# Minibinder designs against a B3 domain-containing protein

The target is a B3 domain-containing protein from asterids.

Target sequence: MKKTLYYNFIPTKAEEEECKATATPYKPTWALVELRDVYPPPVFDPLNPWQIKKVLTPAEVGSGRIVLSHNETFHYVFKYWTTDMTHHVVMGQKKKNVLVRDVTDENNPTSYINEDMFFEQVDSDCEYYVLGCEELIRDRRLHAGDEIGLFWDMKTDAFQFKVLSRGP

Starting binder sequence: GLSKKDKQKTQILLHNIVKDEKVTEAEIDSLTEELIADMSPENKELVRNFVEFARAIRAGDVEKAKELGEKYGEELREVLN

The two are predicted to dock like this:
């Protein structure tokens, strides 16, 4: 484990209250931390590894594109990606072809890798991203109200996908 | 200050500078100039100093990181979180 010194920009609740009580500004301090604690890997629960959970909307199903917010993408995708991969999607504004493994049927997983499987930033305002997965959505006959799970798996350099539950 | 999209792009760049061990100093320069190309002079200066902070963290340069963190701490907090 690598260790580094980290500058505490954000007061704890206790520190904030003390600063208010004494009418003094917060003064950041240094703490010895492990590098992973500055940029922690996402929490992995082997019984429930689905860090991104979504109930599909009619728009997502109709377009074959699953919508992710910036915060979801940053914390659960880009933190695992290389600089080149993020630059391609964000600064380059290009589709990145991605492998998606559908493990809904654990005994018969299906891998999708083709031009229809991509990750892309949507519109110049950088508000959200999409995972293009039309073939998967069609094959699984997904509809609005279905709940899916998704995570980026560094071991396979792929999204792992599962239908968690069916809607009405 | 920085627009929402510029904050998001800056957040991604700073994260990569700290964590991606393969990125070079020359690449950091190039990525920074690309990111700030269309920013105001004030915002260019701000982001360049954010990048210098990330370089200091990456390098373990405690004194430089302290200096920049104290000077830009509030603005950095908004971007890094």
């Amino acid at each position: 484990m690598k260790k580094t010194l980290y500058y505490n920009f954000i007061p704890t609740k206790a520190e904030e209250e003390e600063c208010k009580a004494t009418a003094t500004p917060y003064k950041p301090t240094w703490a010895l931390v492990e590098l992973r604690d500055v940029y922690p890997p996402p929490v992995f629960d082997p019984l429930n590894p689905w860090q991104i959970k979504k109930v599909l909307t009619p728009a997502e199903v109709g377009s074959g594109r699953i919508v992710l917010s910036h915060n979801e993408t940053f914390h659960y995708v880009f933190k695992y990606w290389t600089t080149d991969m993020t630059h391609h999607v964000v600064m380059g504004q290009k589709k990145k072809n991605v492998l998606v493994r559908d493990v809904t049927d654990e005994n018969n997983p299906t891998s999708y890798i083709n031009e229809d499987m991509f990750f892309e930033q949507v519109d110049s305002d950088c508000e959200y991203y999409v995972l293009g997965c039309e073939e998967l959505i069609r094959d699984r006959r997904l509809h609005a109200g279905d709940e899916i799970g998704l995570f980026w798996d560094m071991k396979t350099d792929a999204f792992q996908f599962k239908v968690l539950s069916r809607g009405p | 200050g920085l627009s929402k999209k510029d904050k998001q792009k800056t957040q991604i760049l700073l994260h990569n500078i700290v964590k991606d061990e393969k990125v070079t100093e020359a690449e950091i320069d190039s990525l920074t100039e690309e990111l700030i190309a269309d920013m105001s002079p004030e915002n260019k200066e701000l982001v360049r100093n954010f990048v210098e902070f990330a370089r200091a963290i990456r390098a373990g340069d405690v004194e430089k990181a302290k200096e920049l963190g104290e000077k830009y701490g509030e603005e950095l907090r908004e971007v890094l979180n």

All structures and binding outcomes here were computed, and none was measured.

## H15->Y, N16->Y, I57->V and V62->K

In the starting binder, the first baseline, H15 lay against target Y39, F74 and K79, while N16 touched target T83 and hydrogen-bonded to T86. Binder V62 contacted target L5, and I57 grazed the same region.

The design ranked far lower. Both tyrosines added hydrogen bonds to the target backbone, but binder positions 57 and 62 kept no steady contact and D20 lost its backbone bond to target T83. The bulky rings may have displaced their neighbours.

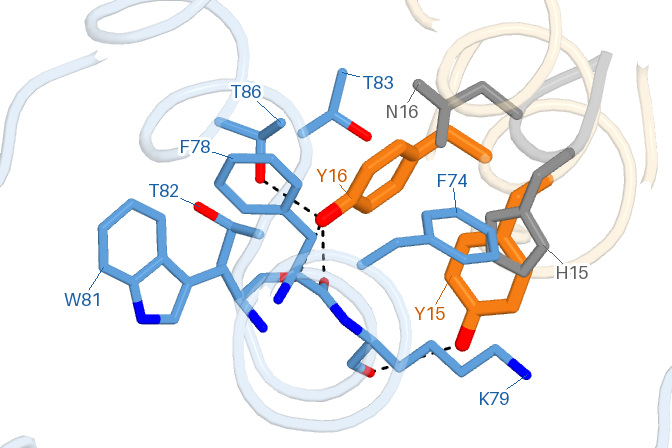
Binder N16->Y and H15->Y near target F74, F78, K79 and T86, with old side chains gray, new ones orange and target residues blue. Here and below, any dashes link polar atoms that lie close in one sampled model; the text follows the consensus of the predictions, so the two can differ.

## E21->Y, L35->Q, I57->W and E70->Y

Binder L35 rested on target M91, and the backbone of E70 bonded to target Y7. Binder E21 and I57 made only glancing contacts.

The calculation strongly disfavored this design. It gave no reliable binding arrangement, so the cause could not be traced.

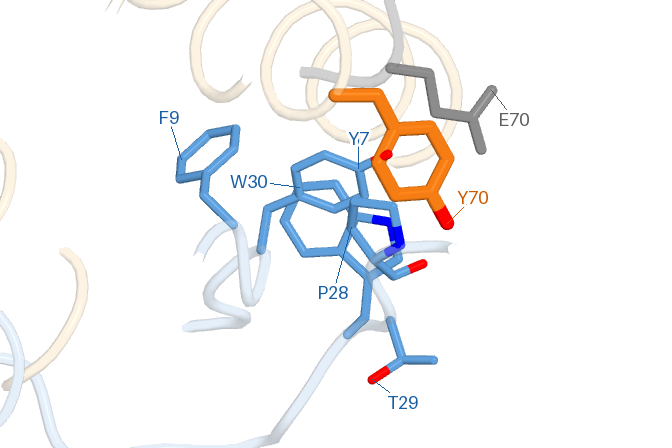
Binder E70->Y, overlaid on the baseline pose, near target Y7, F9 and W30.

## K5->W, H15->W, A65->K and G69->L

Binder K5 touched target D125 and C126, H15 met Y39, F74 and K79, and A65 sat against W30. Binder G69 brushed target Y7 and F9.

This design came out far behind in the prediction. The binder shifted: W5 reached target V90 and Q121, but W15 missed F74, and binder L76 and R77 lost contacts with target F9. The larger side chains probably did not fit the original arrangement.

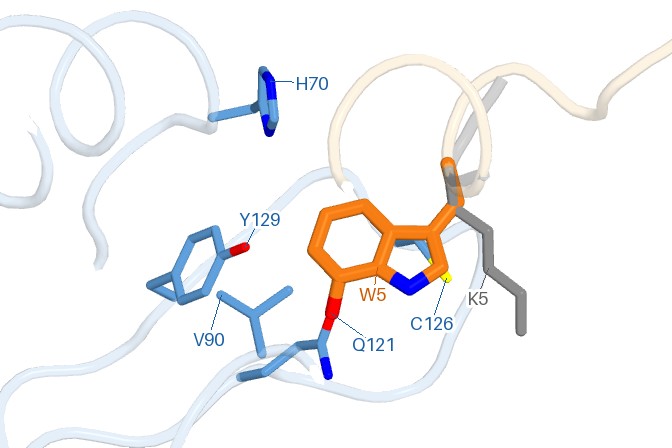
Binder K5->W near target V90, Q121 and C126, with the old binder overlaid on the new pose.

## L14->H, N16->D, F53->H and G69->S

Binder N16 bonded to target T86, and F53 leaned on target F9. Binder L14 and G69 were peripheral.

The result ranked far below the baseline, with no dependable pose. Replacing hydrophobic side chains with histidine and putting a charge at position 16 were both plausible costs.

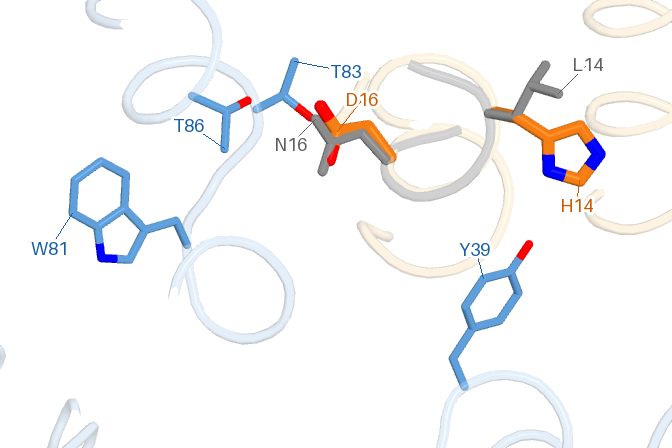
Binder N16->D and L14->H, overlaid on the baseline pose, near target Y39, T83 and T86.

## Q8->H, I12->Y, E34->A and A65->F

Binder I12 nestled among target H70, F74, F78 and V90, with Q8 also touching H70. Binder E34 hydrogen-bonded to target H87, and A65 met W30.

The combination was heavily disfavored, and its placement was uncertain. Tyrosine may have been too large for the I12 site, and alanine could not supply the glutamate's hydrogen bond.

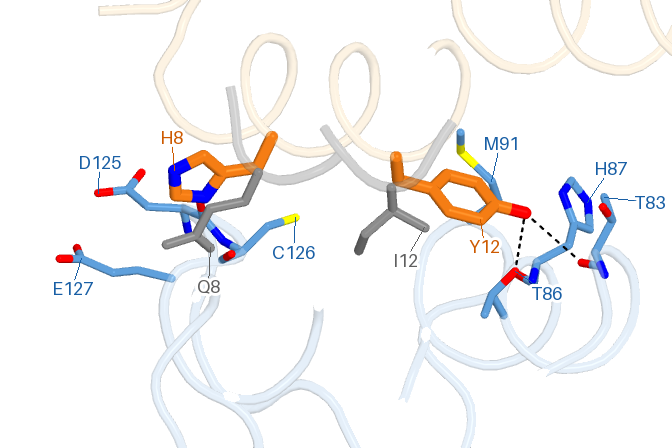
Binder I12->Y and Q8->H with target T86, H87, C126 and E127.

## K9->L, I12->L, V62->F and K66->M

Binder K9 lay along target M91, and I12 filled the site beside F74 and F78. Binder V62 and K66 touched target L5 and W30, respectively.

The design fell far behind in the prediction. No convincing complex emerged to explain why, but a more hydrophobic surface was evidently not enough.

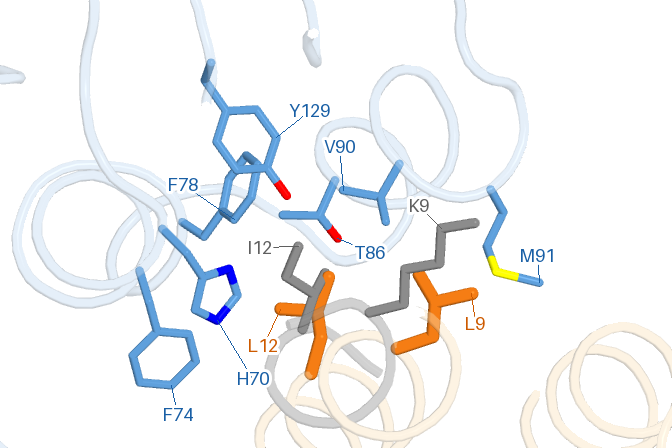
Binder I12->L and K9->L near target F74, F78, V90 and M91.

## Q8->H and F53->W

Binder Q8 contacted target H70, and F53 contacted target F9.

This design ranked higher and became the baseline. Binder H8 kept H70, reached target E127 and hydrogen-bonded to the backbone of C126, whereas W53 only skimmed target Y6 and Y39. The contacts suggested that the compact, polar histidine ring suited this edge of the site, though neither substitution was tested alone.

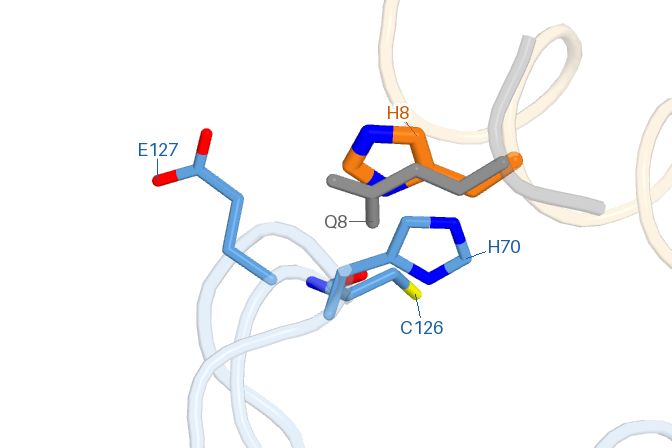
Binder Q8->H beside target H70, C126 and E127.

## K9->Y and H15->Y

Binder K9 rested on target M91, and H15 on Y39, F74 and K79.

The calculation disfavored the pair. Binder Y9 hydrogen-bonded to target K94 and Q121, and Y15 to the backbone of K79. However, binder N16 lost its bond to target T86, and I57 its backbone bond to T4. The new bonds may have come at the expense of the fit elsewhere.

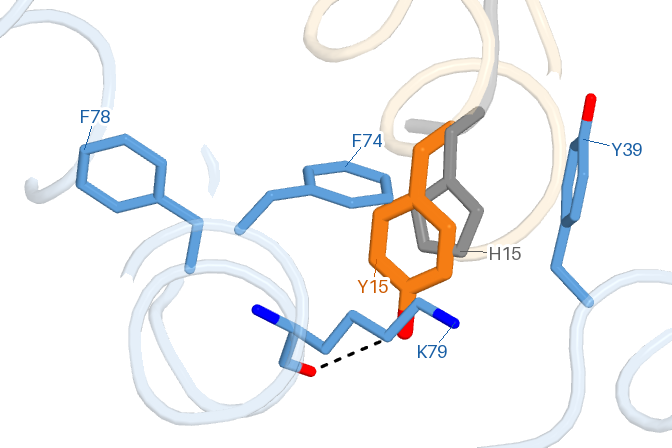
Binder H15->Y among target Y39, F74, F78 and K79.

## L31->F and E34->R

Binder E34 hydrogen-bonded to target H87 and touched M91, while L31 had met H87 in the starting complex too.

The design ranked much lower. Binder F31 lay against target T83 and H87, but R34 lost H87 and scarcely reached M91. Giving up the glutamate's hydrogen bond while reversing its charge was the likeliest cause, although the phenylalanine could have contributed.

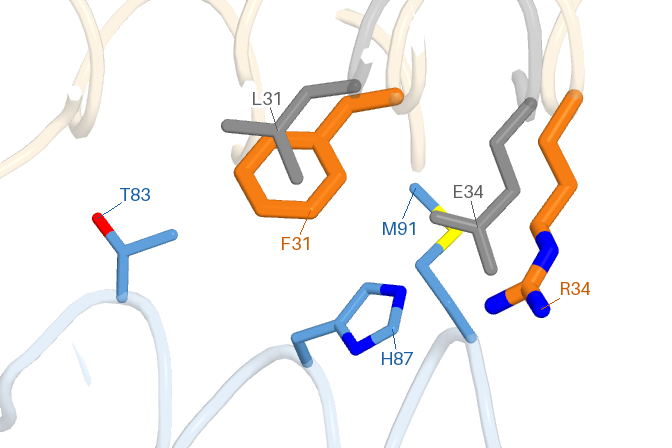
Binder L31->F and E34->R near target T83, H87 and M91.

## K4->P, D20->N, V62->I and L80->M

Binder K4 formed a salt bridge with target E127, and D20 bonded to both the backbone and side chain of T83. Binder V62 touched target L5, and L80 touched Y39.

The prediction put this design far behind and offered no trustworthy pose. Proline could not form the salt bridge, and neutral asparagine may have held T83 less well.

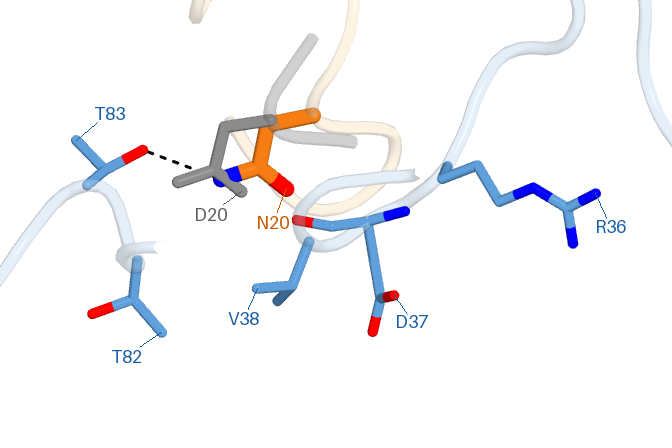
Binder D20->N near target R36, T82 and T83.

## I17->V and V23->L

Binder I17 had no lasting target contact, and V23 just reached target T83.

The ranking was essentially unchanged, so the baseline stayed. The longer L23 settled against target T83, and binder K19 gained a bond to the backbone of Y39. Binder D20 lost its backbone bond to target T83, which perhaps offset these gains.

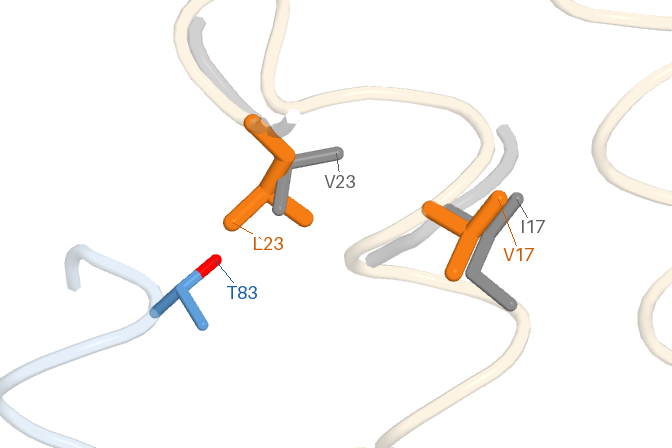
Binder V23->L and I17->V with target T83.

## R77->V and L80->Q

Binder R77 bonded to the backbone of target F9 and lay along F9, I10 and P11. Binder L80 met target Y39.

The design came out about level with the baseline, which was kept. The binder moved, bringing V77 onto target Y7 and Q80 onto P28, while losing contacts with L5 and W30. This end of the interface seemed able to trade one set of contacts for another.

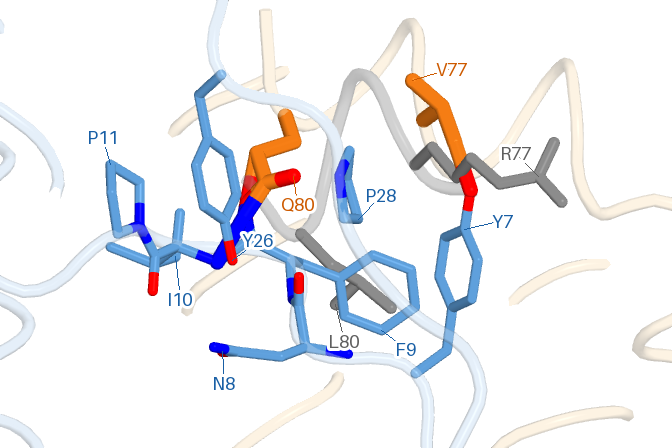
Binder R77->V and L80->Q near target Y7, F9 and P28, with the old binder overlaid on the new pose.

## K5->H and I12->T

Binder K5 touched target C126, and I12 sat among H70, F74, F78 and V90.

The calculation strongly disfavored these substitutions. Binder H5 kept C126, but T12 gave up the isoleucine's partners and touched only target T86. Threonine was probably too small and polar for this largely hydrophobic site.

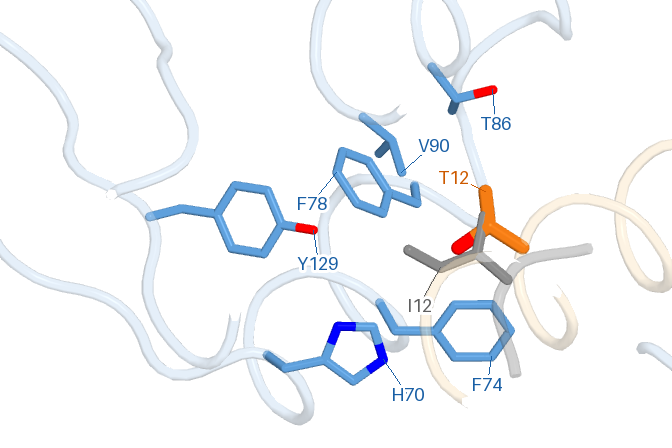
Binder I12->T among target H70, F74, F78, T86 and V90.

## K9->R, K19->H, V23->L and E27->R

Binder K9 rested on target M91. Binder K19 grazed target L35 and R36, V23 grazed T83, and E27 had no steady partner.

This design came out ahead and became the baseline. Binder R9 kept M91, added target C126 and bonded to the backbone of V90. Binder H19 bonded to the backbone of target Y39, L23 met T83, and R27 formed a salt bridge with D84. Binder W53 also gained target I10, although V18 lost V38.

The new polar pairings likely helped, including a positive charge in place of a negative one near target D84. V23->L had brought no gain alongside I17->V, but no single substitution could be credited.

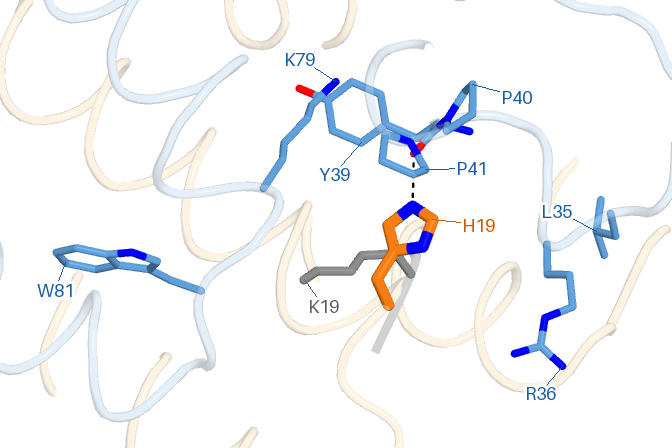
Binder K19->H near target L35, R36 and Y39.

## H8->W and R77->F

Binder H8 touched target H70, C126 and E127 and bonded to the C126 backbone. Binder R77 bonded to the backbone of target F9 and touched Y26.

The pair ranked lower. Binder W8 spread onto target D125 and F77 onto P28, but both backbone bonds vanished, as did that of binder H19 to target Y39. The added aromatic contact apparently did not compensate.

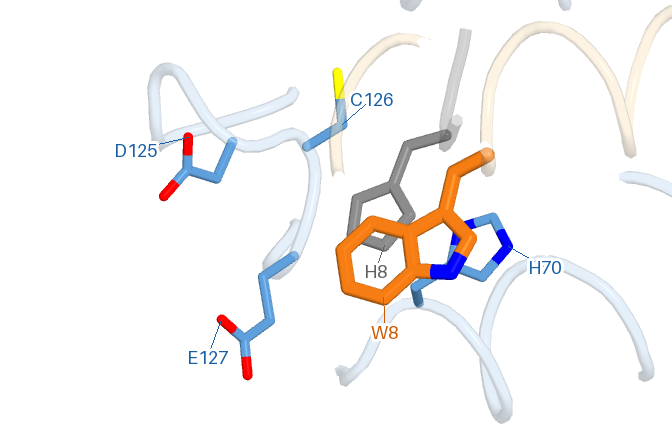
Binder H8->W beside target H70, D125, C126 and E127.

## I12->L and L35->F

Binder I12 contacted target H70, F74, F78 and V90, while binder L35 now only brushed target M91.

The design was disfavored by the calculation. Binder F35 reached M91, but L12 slipped from target H70 and F74 toward T86, and binder D20 lost its backbone bond to T83. Leucine is the same size as isoleucine, so the position of the branch may have mattered.

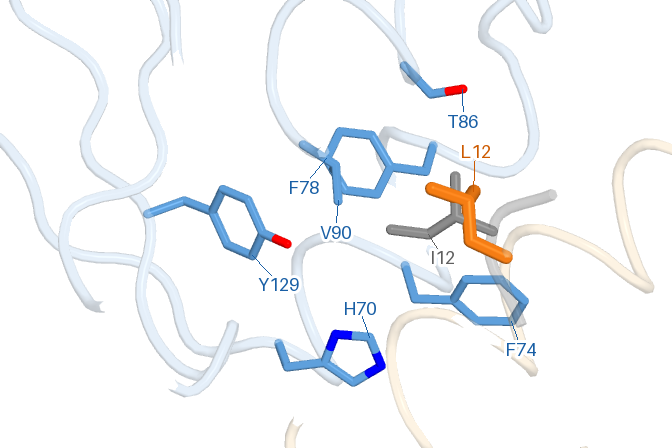
Binder I12->L among target H70, F74, F78, T86 and V90.

## D20->I, V62->T, K66->Y and N81->Y

Binder D20 hydrogen-bonded to target T83, and V62 lay against target T4 and L35. Binder K66 and N81 made only faint contacts.

This design came out far behind. In a shifted pose, binder Y81 bonded to the backbone of target F9, T62 met L5 and Y66 hardly touched W30. Binder I20 touched target D37 and T83 without hydrogen bonding, and binder N16 and H19 lost their bonds too. Removing the aspartate plausibly loosened this polar network.

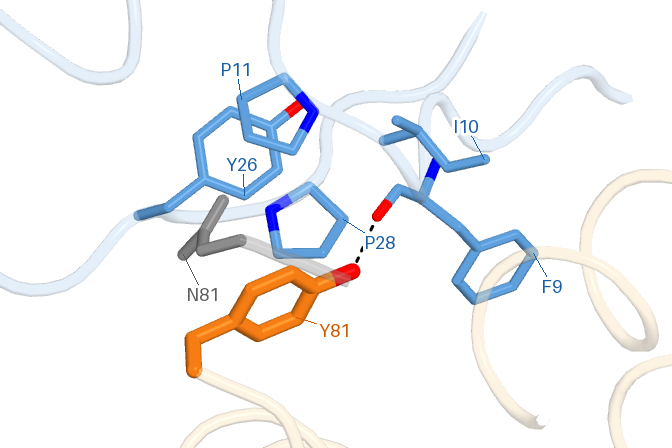
Binder N81->Y near target F9, P11 and Y26, with the old binder overlaid on the new pose.

## The final design

The best design carried Q8->H, K9->R, K19->H, V23->L, E27->R and F53->W. It ranked higher than the start, and its interface was predicted with confidence.

Final binder sequence: GLSKKDKHRTQILLHNIVHDEKLTEARIDSLTEELIADMSPENKELVRNFVEWARAIRAGDVEKAKELGEKYGEELREVLN

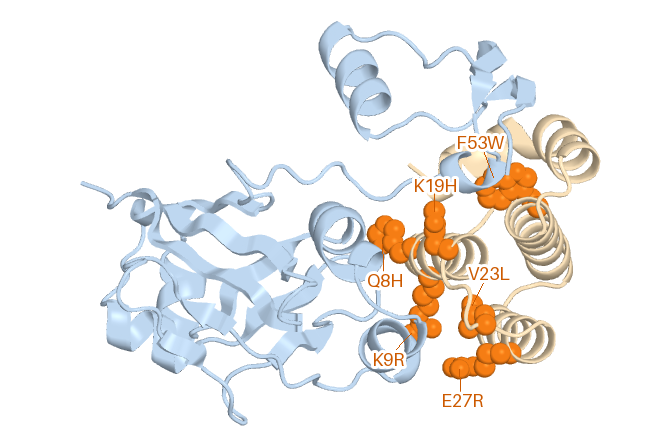
The final complex, with the target pale blue, the binder pale orange and side chains that differ from the start as orange spheres.

## What the predictions favor

The binder's first helix carried much of the modelled interface. The predictions favored isoleucine at binder position 12, against target H70, F74, F78 and V90. Every design with leucine, threonine or tyrosine there ranked lower, although each included other substitutions.

Around that centre, they favored polar side chains with specific partners. Binder H8, R9 and H19 bonded to the backbone of target C126, V90 and Y39, respectively. Binder N16 paired with target T86, D20 with T83 and E34 with H87. Charges were complementary, with binder K4 opposite target E127, E21 opposite R36 and R27 opposite D84.

Hydrophobic binder residues W53, L76 and L80 covered target F9 and I10. Positions 77 and 80 appeared more adaptable, since changing them together left the ranking about the same.

The predictions argued against tyrosine or tryptophan at binder position 15, tryptophan at 8, and replacing N16, D20 or E34, though all of this evidence came from combined substitutions. Large aromatic side chains often added local contacts while established hydrogen bonds disappeared, and those designs usually came out behind.